One arginine stands out on this site: it sits on a strand between a cysteine and a leucine, a positive charge with greasy residues close by. The target is hydroxymyristoyl-ACP dehydratase from Amycolatopsis sp. WAC 04169, an enzyme of fatty acid synthesis, and the binder is a 63-residue minibinder. Nothing here was tested at the bench: the structures and the effects on binding are all model predictions.

Target sequence: MTPYATSTPLEVSRIVVSTTPALTDPVFAGHFPGFPLLPGAYLIEFVLRAAVLGRPDAVLAELVDCRLHESVAPGDRLRIELSFSDLFCSAVVTVDGRLTARLRLRYRDGE
Starting binder: MTKKEKFNELYEELKGISERLREAKAKGESKEEISKIYDEMSDVIQKLFKIQLEARKKFPNLF

The two are predicted to dock like this:
């Protein structure tokens, strides 16, 4: 068993997450203090939740790119594929095999 | 302009784009026209999200 004082980190390189957002999900009632729910943007919230599974301690620095191709609704089963490399995470979101969004996230280096 | 005022301005812009998207889909506009509207929506969302991230500086992990 390897000691973990300053141990070599394990990194997730790729994950696939599925979720079917319920109408009761807090994202539909707002999710940031002082800011209303963003129209058409709640799938970004699910991508961010999924990204935490792969990098739970990382600090998001920037949404580098966001390309929406289709709207999603409560009840749609989102398939979120995340690829992590260096300080970046690339996301592809599909519903029933149809591309709904692509995102690229950048994380802060050590902050 | 304050960050809250800029956020509200962009948020109103996003609501307008969202309505244009709904109307374009209902009219059966081409995939190219719909894609342009999604590009506009994407650009505004990136600006709004940048402001949201700045507001969250006191809470460095989003999740």
């Amino acid at each position: 068993m390897t000691p973990y004082a300053t141990s070599t980190p394990l990194e997730v390189s790729r994950i696939v997450v599925s979720t079917t957002p319920a109408l009761t999900d807090p994202v539909f009632a707002g999710h940031f203090p002082g800011f209303p729910l963003l129209p058409g943007a709640y799938l970004i919230e699910f991508v961010l939740r999924a990204a935490v599974l792969g990098r739970p301690d990382a600090v998001l620095a920037e949404l580098v790119d966001c390309r929406l191709h289709e709207s999603v609704a409560p009840g749609d089963r989102l398939r979120i594929e995340l690829s992590f490399s260096d300080l970046f995470c690339s996301a592809v979101v599909t519903v029933d095999g149809r591309l709904t969004a692509r995102l690229r996230l950048r994380y802060r280096d050590g902050e | 302009m304050t960050k809250k005022e800029k956020f509200n301005e962009l948020y109103e812009e996003l609501k307008g784009i969202s309505e244009r998207l709904r109307e374009a889909k209902a009219k059966g506009e081409s995939k190219e026209e719909i894609s342009k509207i999604y590009d506009e929506m994407s650009d505004v969302i990136q600006k709004l999200f940048k402001i949201q991230l700045e507001a969250r500086k006191k809470f460095p992990n989003l999740f």

The arginine is target R67. In the starting model, binder D39 formed a salt bridge with it, and S42 lay against it while hydrogen-bonding to the backbone of C66 and L68. Around this polar spot the surface was mostly greasy. F49 on binder helix 2 packed against target I44, L48 and L63, while Y11 and L14 on helix 1 covered the loop around P36 to P39. In each step below, substitutions were made on the parent, meaning the best design so far.

The opening step was S18E + E19R, on helix 1. S18 only grazed target P39, and E19 had no steady contact. The pair was predicted to strengthen binding and became the parent. E18 now packed on P39, while R19 still touched nothing steadily. The longer side chain at 18 probably helped, though the two substitutions were not separated.

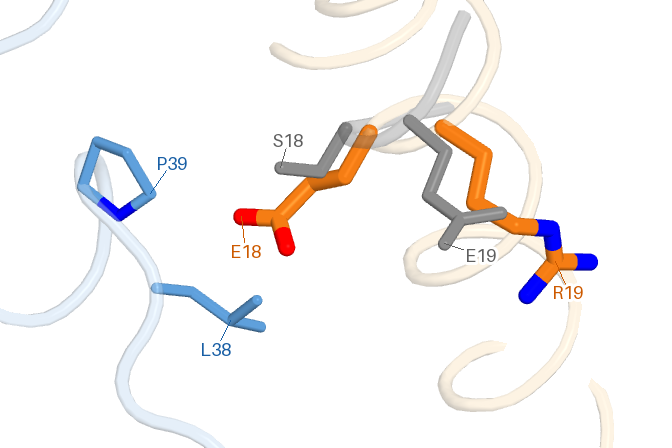
S18E and E19R near target L38 and P39, with old side chains gray, new ones orange and the target blue. Dashes in these pictures mark polar contacts in a single prediction; the text follows the consensus of the predictions, so the two can differ.

Next came Y11W + Y38H + S42A + L53Y. Y11 packed on P36 and L38; Y38 packed on L68, H69 and E70 and hydrogen-bonded to S71; S42 held R67 and the L68 backbone; L53 covered L60 and A61. The combination was predicted to weaken binding severely, and the parent stayed. The model settled on no trustworthy pose, so there are no new contacts to read. Losing the serine hydroxyl at 42 may have contributed, but four changes came together.

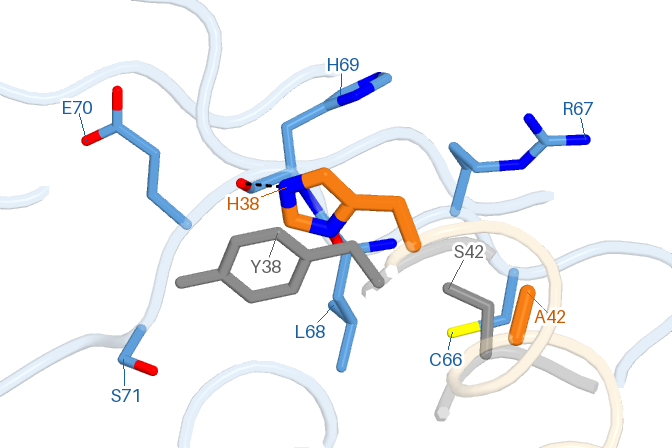
Y38H and S42A beside target residues C66 to S71.

Q46Y + K57D followed, both on helix 2. Q46 hydrogen-bonded to the backbone of L63 and V64 and packed on D65; K57 sat near R108, a like charge. The calculation disfavored this pair, and the parent was kept. Y46 packed only on L63, perhaps because the bulky ring fitted poorly. D57 just grazed R108, so the opposite charge brought no visible benefit.

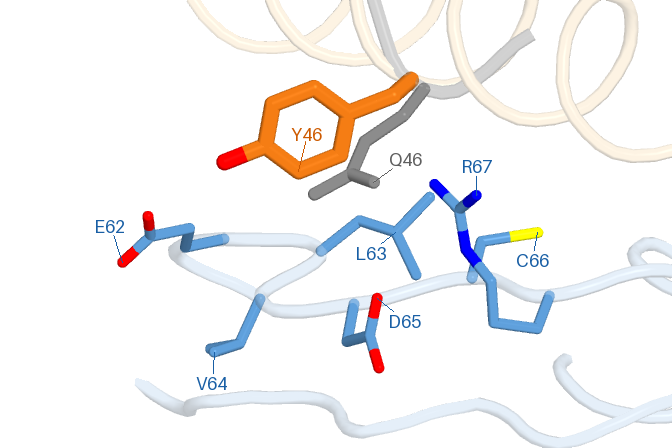
Q46Y against target strand residues E62 to R67.

The next step, L14D + D39F + S42D, changed one residue on helix 1 and two on helix 2. L14 brushed L38, D39 held its salt bridge with R67, and S42 packed on R67 and bonded to the L68 backbone. Binding was predicted to be far weaker, and the parent stood. No reliable pose emerged. Phenylalanine cannot offer R67 a negative charge, which is a likely part of the loss, but the step does not isolate it.

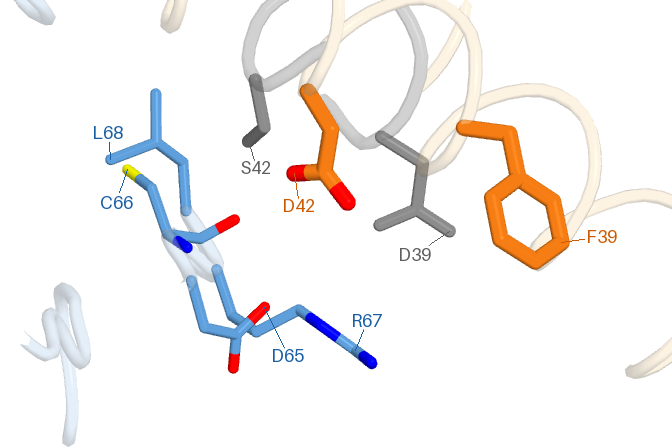
S42D and D39F facing target D65, C66, R67 and L68.

E18A + L53P put a small residue on helix 1 and a proline on helix 2. E18 packed on P39, and L53 on L60 and A61. This was strongly disfavored by the calculation, so the parent did not change. A18 leaned on L38 instead, P53 had no steady contact, and the whole binder shifted, with Y11 losing P36 and L38. Proline suits the inside of a helix badly, which may explain the shift.

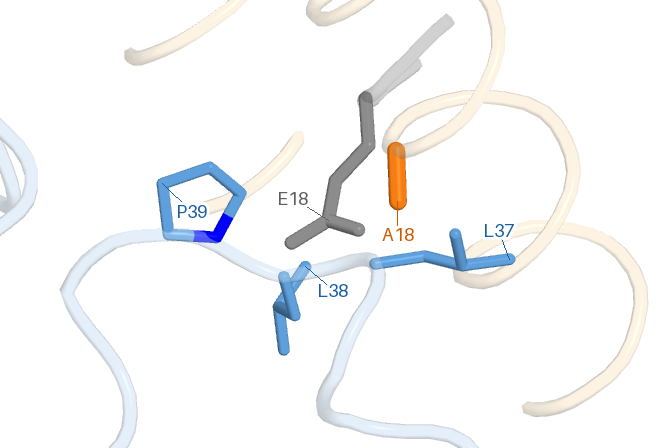
E18A near target L37, L38 and P39.

In L14V + K15L + D43N, the first two lay on helix 1 and the third on helix 2. L14 only brushed L38, K15 touched nothing steadily, and D43 made a salt bridge with R67. Predicted binding was essentially unchanged, and the parent was retained. V14 and L15 had no steady contacts, while N43 hydrogen-bonded to R67. Asparagine is neutral but still polar, which may be why the exchange cost little here.

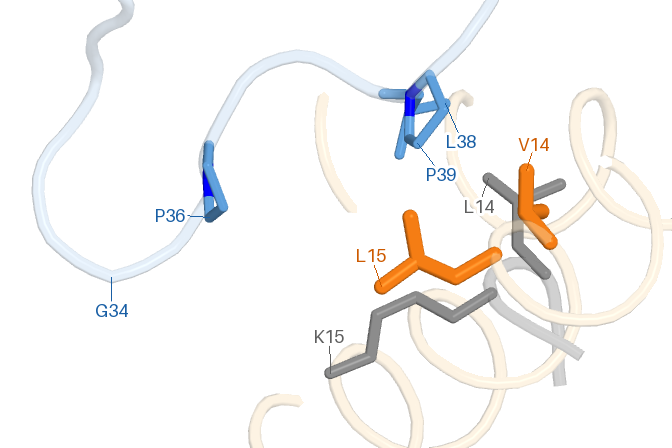
L14V and K15L near target G34, P36, L38 and P39.

E18A + S42N returned to two earlier positions. E18 packed on P39; S42 packed on R67 and bonded to the L68 backbone. The pair was predicted to impair binding badly, leaving the parent in place. Again the model gave no pose worth reading. Asparagine is polar like serine but larger, so room at 42 may be short, although E18A could equally be to blame.

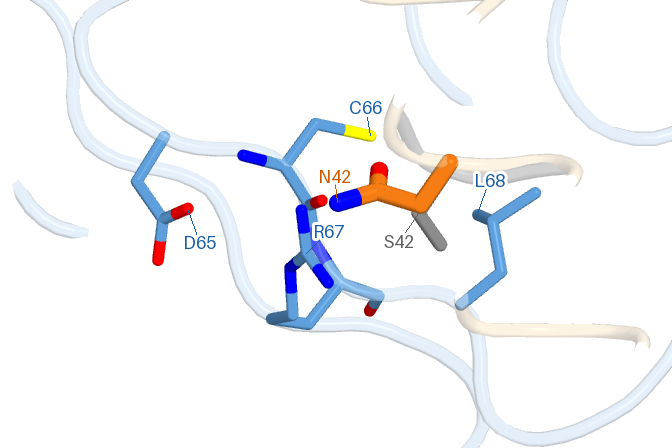
S42N, laid onto the earlier design's pose, beside target D65, C66, R67 and L68.

M41A + F49Y changed two greasy contacts on helix 2. M41 packed on L68, and F49 filled the space among I44, L48, L60 and L63. The calculation disfavored the change, and the parent remained. A41 reached nothing steadily. Y49 kept most of its packing and hydrogen-bonded to target E45, yet D39 lost its salt bridge and S42 its packing on R67. The smaller alanine leaving L68 uncovered is a plausible cause.

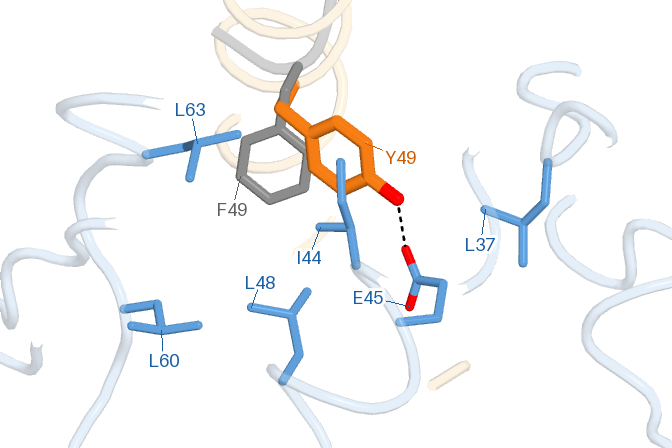
F49Y among target L37, I44, E45, L48, L60 and L63.

D39Y + M41A kept the alanine and changed its neighbor. D39 was salt-bridged to R67, and M41 packed on L68. Binding was predicted to weaken greatly, so the parent was unchanged. Y39 did pack on R67, but A41 again had no steady contact. Packing apparently did not make up for the missing negative charge, with the caveat that M41A came along.

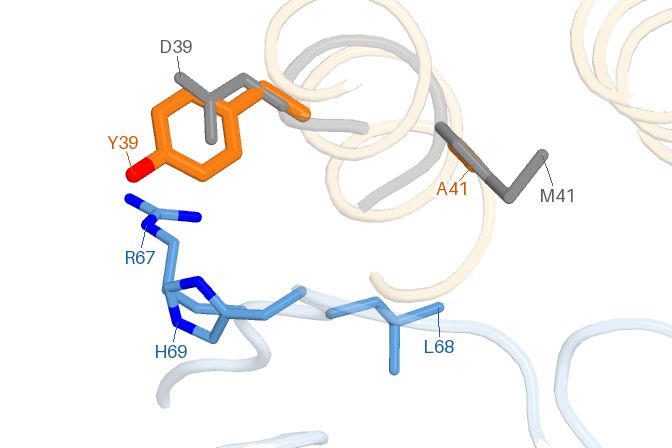
D39Y and M41A against target R67, L68 and H69.

E18F + Y38A + D39V + I45K was a broad change. E18 packed on P39, Y38 on L68, H69 and E70 with hydrogen bonds to S71, D39 bridged R67, and I45 rested on G40. The set was predicted to impair binding severely, and the parent held. No confident arrangement was found. Valine at 39 again removed the charge facing R67, one likely cause among four.

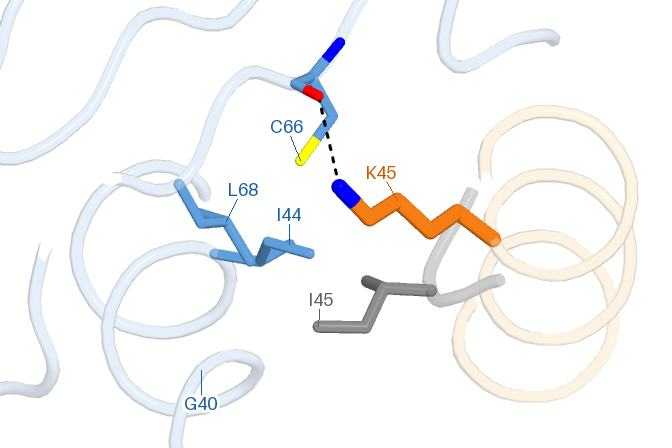
I45K near target G40, I44, C66 and L68.

K15E + K25T concerned helix 1 alone. K15 had no steady contact, and K25 only grazed S71. Even so, the calculation disfavored the pair, and the parent was kept. E15 brushed L38, and T25 touched nothing steadily. These contacts are too slight to explain the drop.

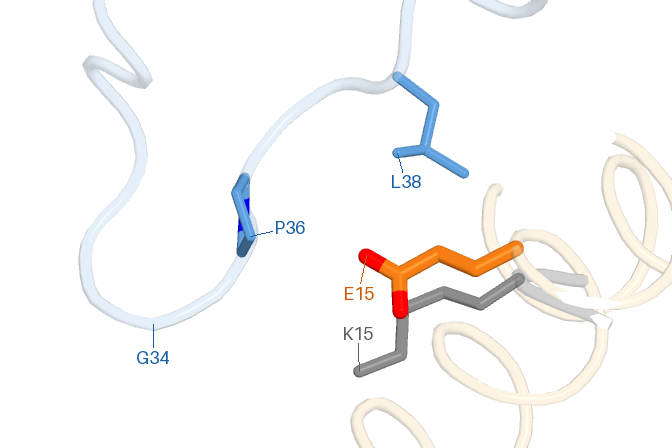
K15E near target G34, P36 and L38.

I45E + Q46L altered neighbors on helix 2. I45 packed on G40, while Q46 hydrogen-bonded to the backbone of L63 and V64 and packed on D65. The pair was predicted to improve binding and became the new parent. Binder E45 packed on G40 and A41 and hydrogen-bonded to the A41 backbone; L46 packed on L63, D65 and C66. K25 also gained a salt bridge with E70. Leucine's greasy side chain probably suits L63, but credit cannot be divided.

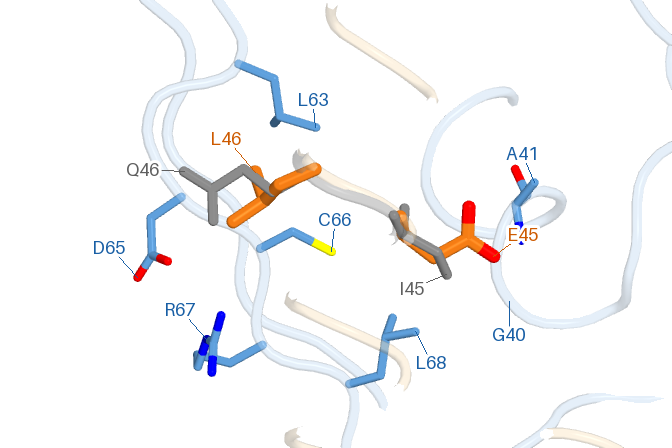
Q46L and I45E with target G40, A41, L63, D65, C66, R67 and L68.

D43N + L46F + Q52E + A55R all fell on helix 2. D43 bridged R67, L46 packed on L63, D65 and C66, Q52 grazed several residues including F32 and target E45, and A55 packed on F32. The result was a large predicted loss of binding, and the parent stayed. N43 barely met R67, F46 packed on L63, V64 and D65, and E52 and R55 had no steady contacts. Swapping small A55 for a long, charged arginine may have cost the F32 contact.

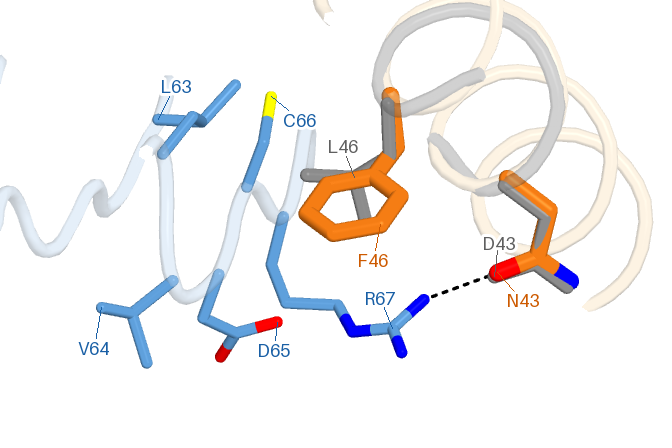
L46F and D43N beside target residues L63 to R67.

K25L + Y38H + K50N + Q52R spanned both helices. K25 was salt-bridged to E70, Y38 held L68, H69, E70 and S71, K50 had no steady contact, and Q52 grazed H31, F32, L37 and target E45. The calculation favored the set, which became the parent. The binder shifted: L25 packed on F35 and L37, R22 met F32 and F35, and N50 bonded to the L63 backbone. H38 kept its packing and its bond to S71, while R52 had no steady contact. F7 and Y11 lost contacts with the loop. Greasy L25 against greasy F35 and L37 is a sensible match, but not an isolated one.

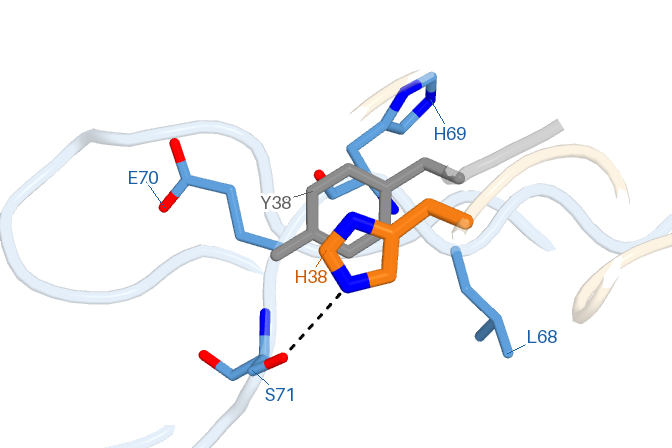
Y38H beside target L68, H69, E70 and S71.

F49V + K57R trimmed one greasy residue and exchanged one positive charge for another. F49 packed on I44, L48, L60 and L63; K57 packed on R108 and bonded to the A61 backbone. Predicted binding hardly moved, and the parent was retained. V49 kept I44 and L63, R57 kept both of K57's contacts, and R52 gained a salt bridge with target E45. Valine is smaller but still greasy, which probably limited the cost.

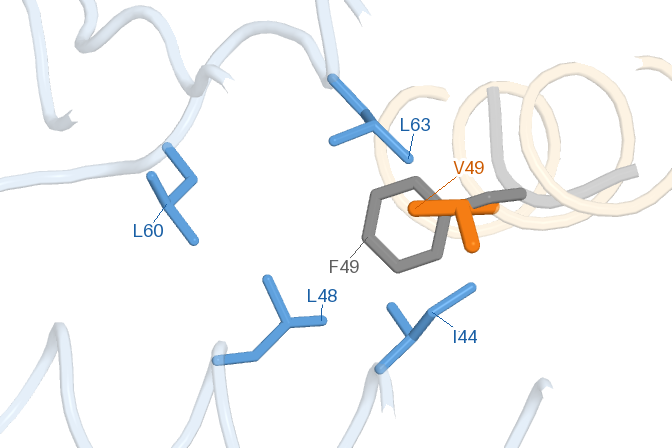
F49V among target I44, L48, L60 and L63.

L14N + L21I + F49V paired the same valine with two helix 1 changes. L14 had no steady contact, L21 only grazed S71, and F49 packed on I44, L48, L60 and L63. This combination was predicted to strengthen binding and replaced the parent. N14 and I21 touched no more than before, and V49 again kept I44 and L63. Elsewhere, E18 hydrogen-bonded to the G40 backbone, R19 packed on F32 and A26 on F35. Those gains fit the result, but which substitution produced them is unclear.

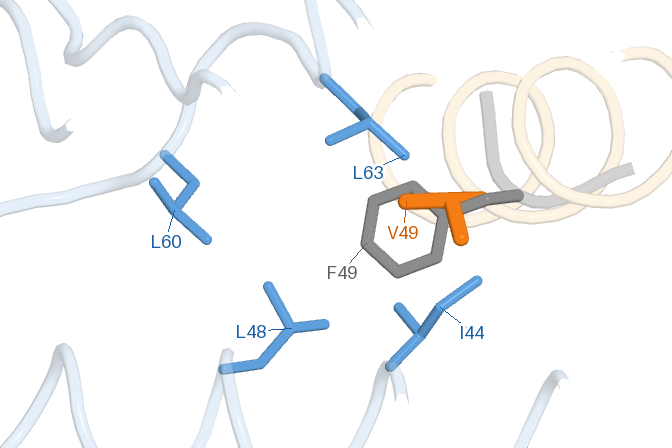
F49V in the design with L14N and L21I, near target I44, L48, L60 and L63.

No further steps were made, so this last parent is the overall best, with binding predicted to be far stronger than the starting design's.

Best binder: MTKKEKFNELYEENKGIERRIREALAKGESKEEISKIHDEMSDVELKLVNIRLEARKKFPNLF

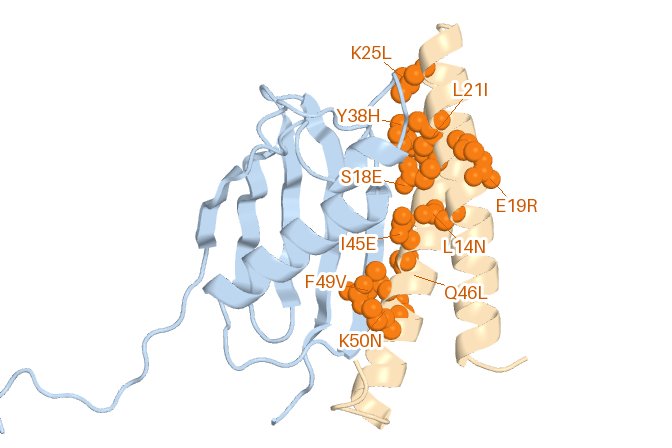
The whole complex, target pale blue and binder pale orange, with side chains that differ from the start as orange spheres.

Taken together, the predictions favor a binder that answers R67 with negative charge. D39 is the clearest case: phenylalanine, tyrosine and valine there all came with large losses, though always alongside other changes. D43 adds a second acid, but asparagine was tolerated once. Position 42 seems to want a small polar residue; alanine, aspartate and asparagine all appeared in poor combinations. On the greasy strand and nearby helix, leucine at 46 and valine at 49 suit L63 and I44, while aromatics at 46 are best avoided. M41 should stay large enough to cover L68, and L53 should keep covering L60. Glutamate at 45 can reach the A41 backbone, and histidine at 38 can serve H69 and S71. On helix 1, glutamate at 18 is preferred to alanine or phenylalanine, and leucine at 25 fits F35 and L37, with R22 and R19 lying against F32. Because most substitutions were tried in groups, these are leanings of the model rather than settled rules.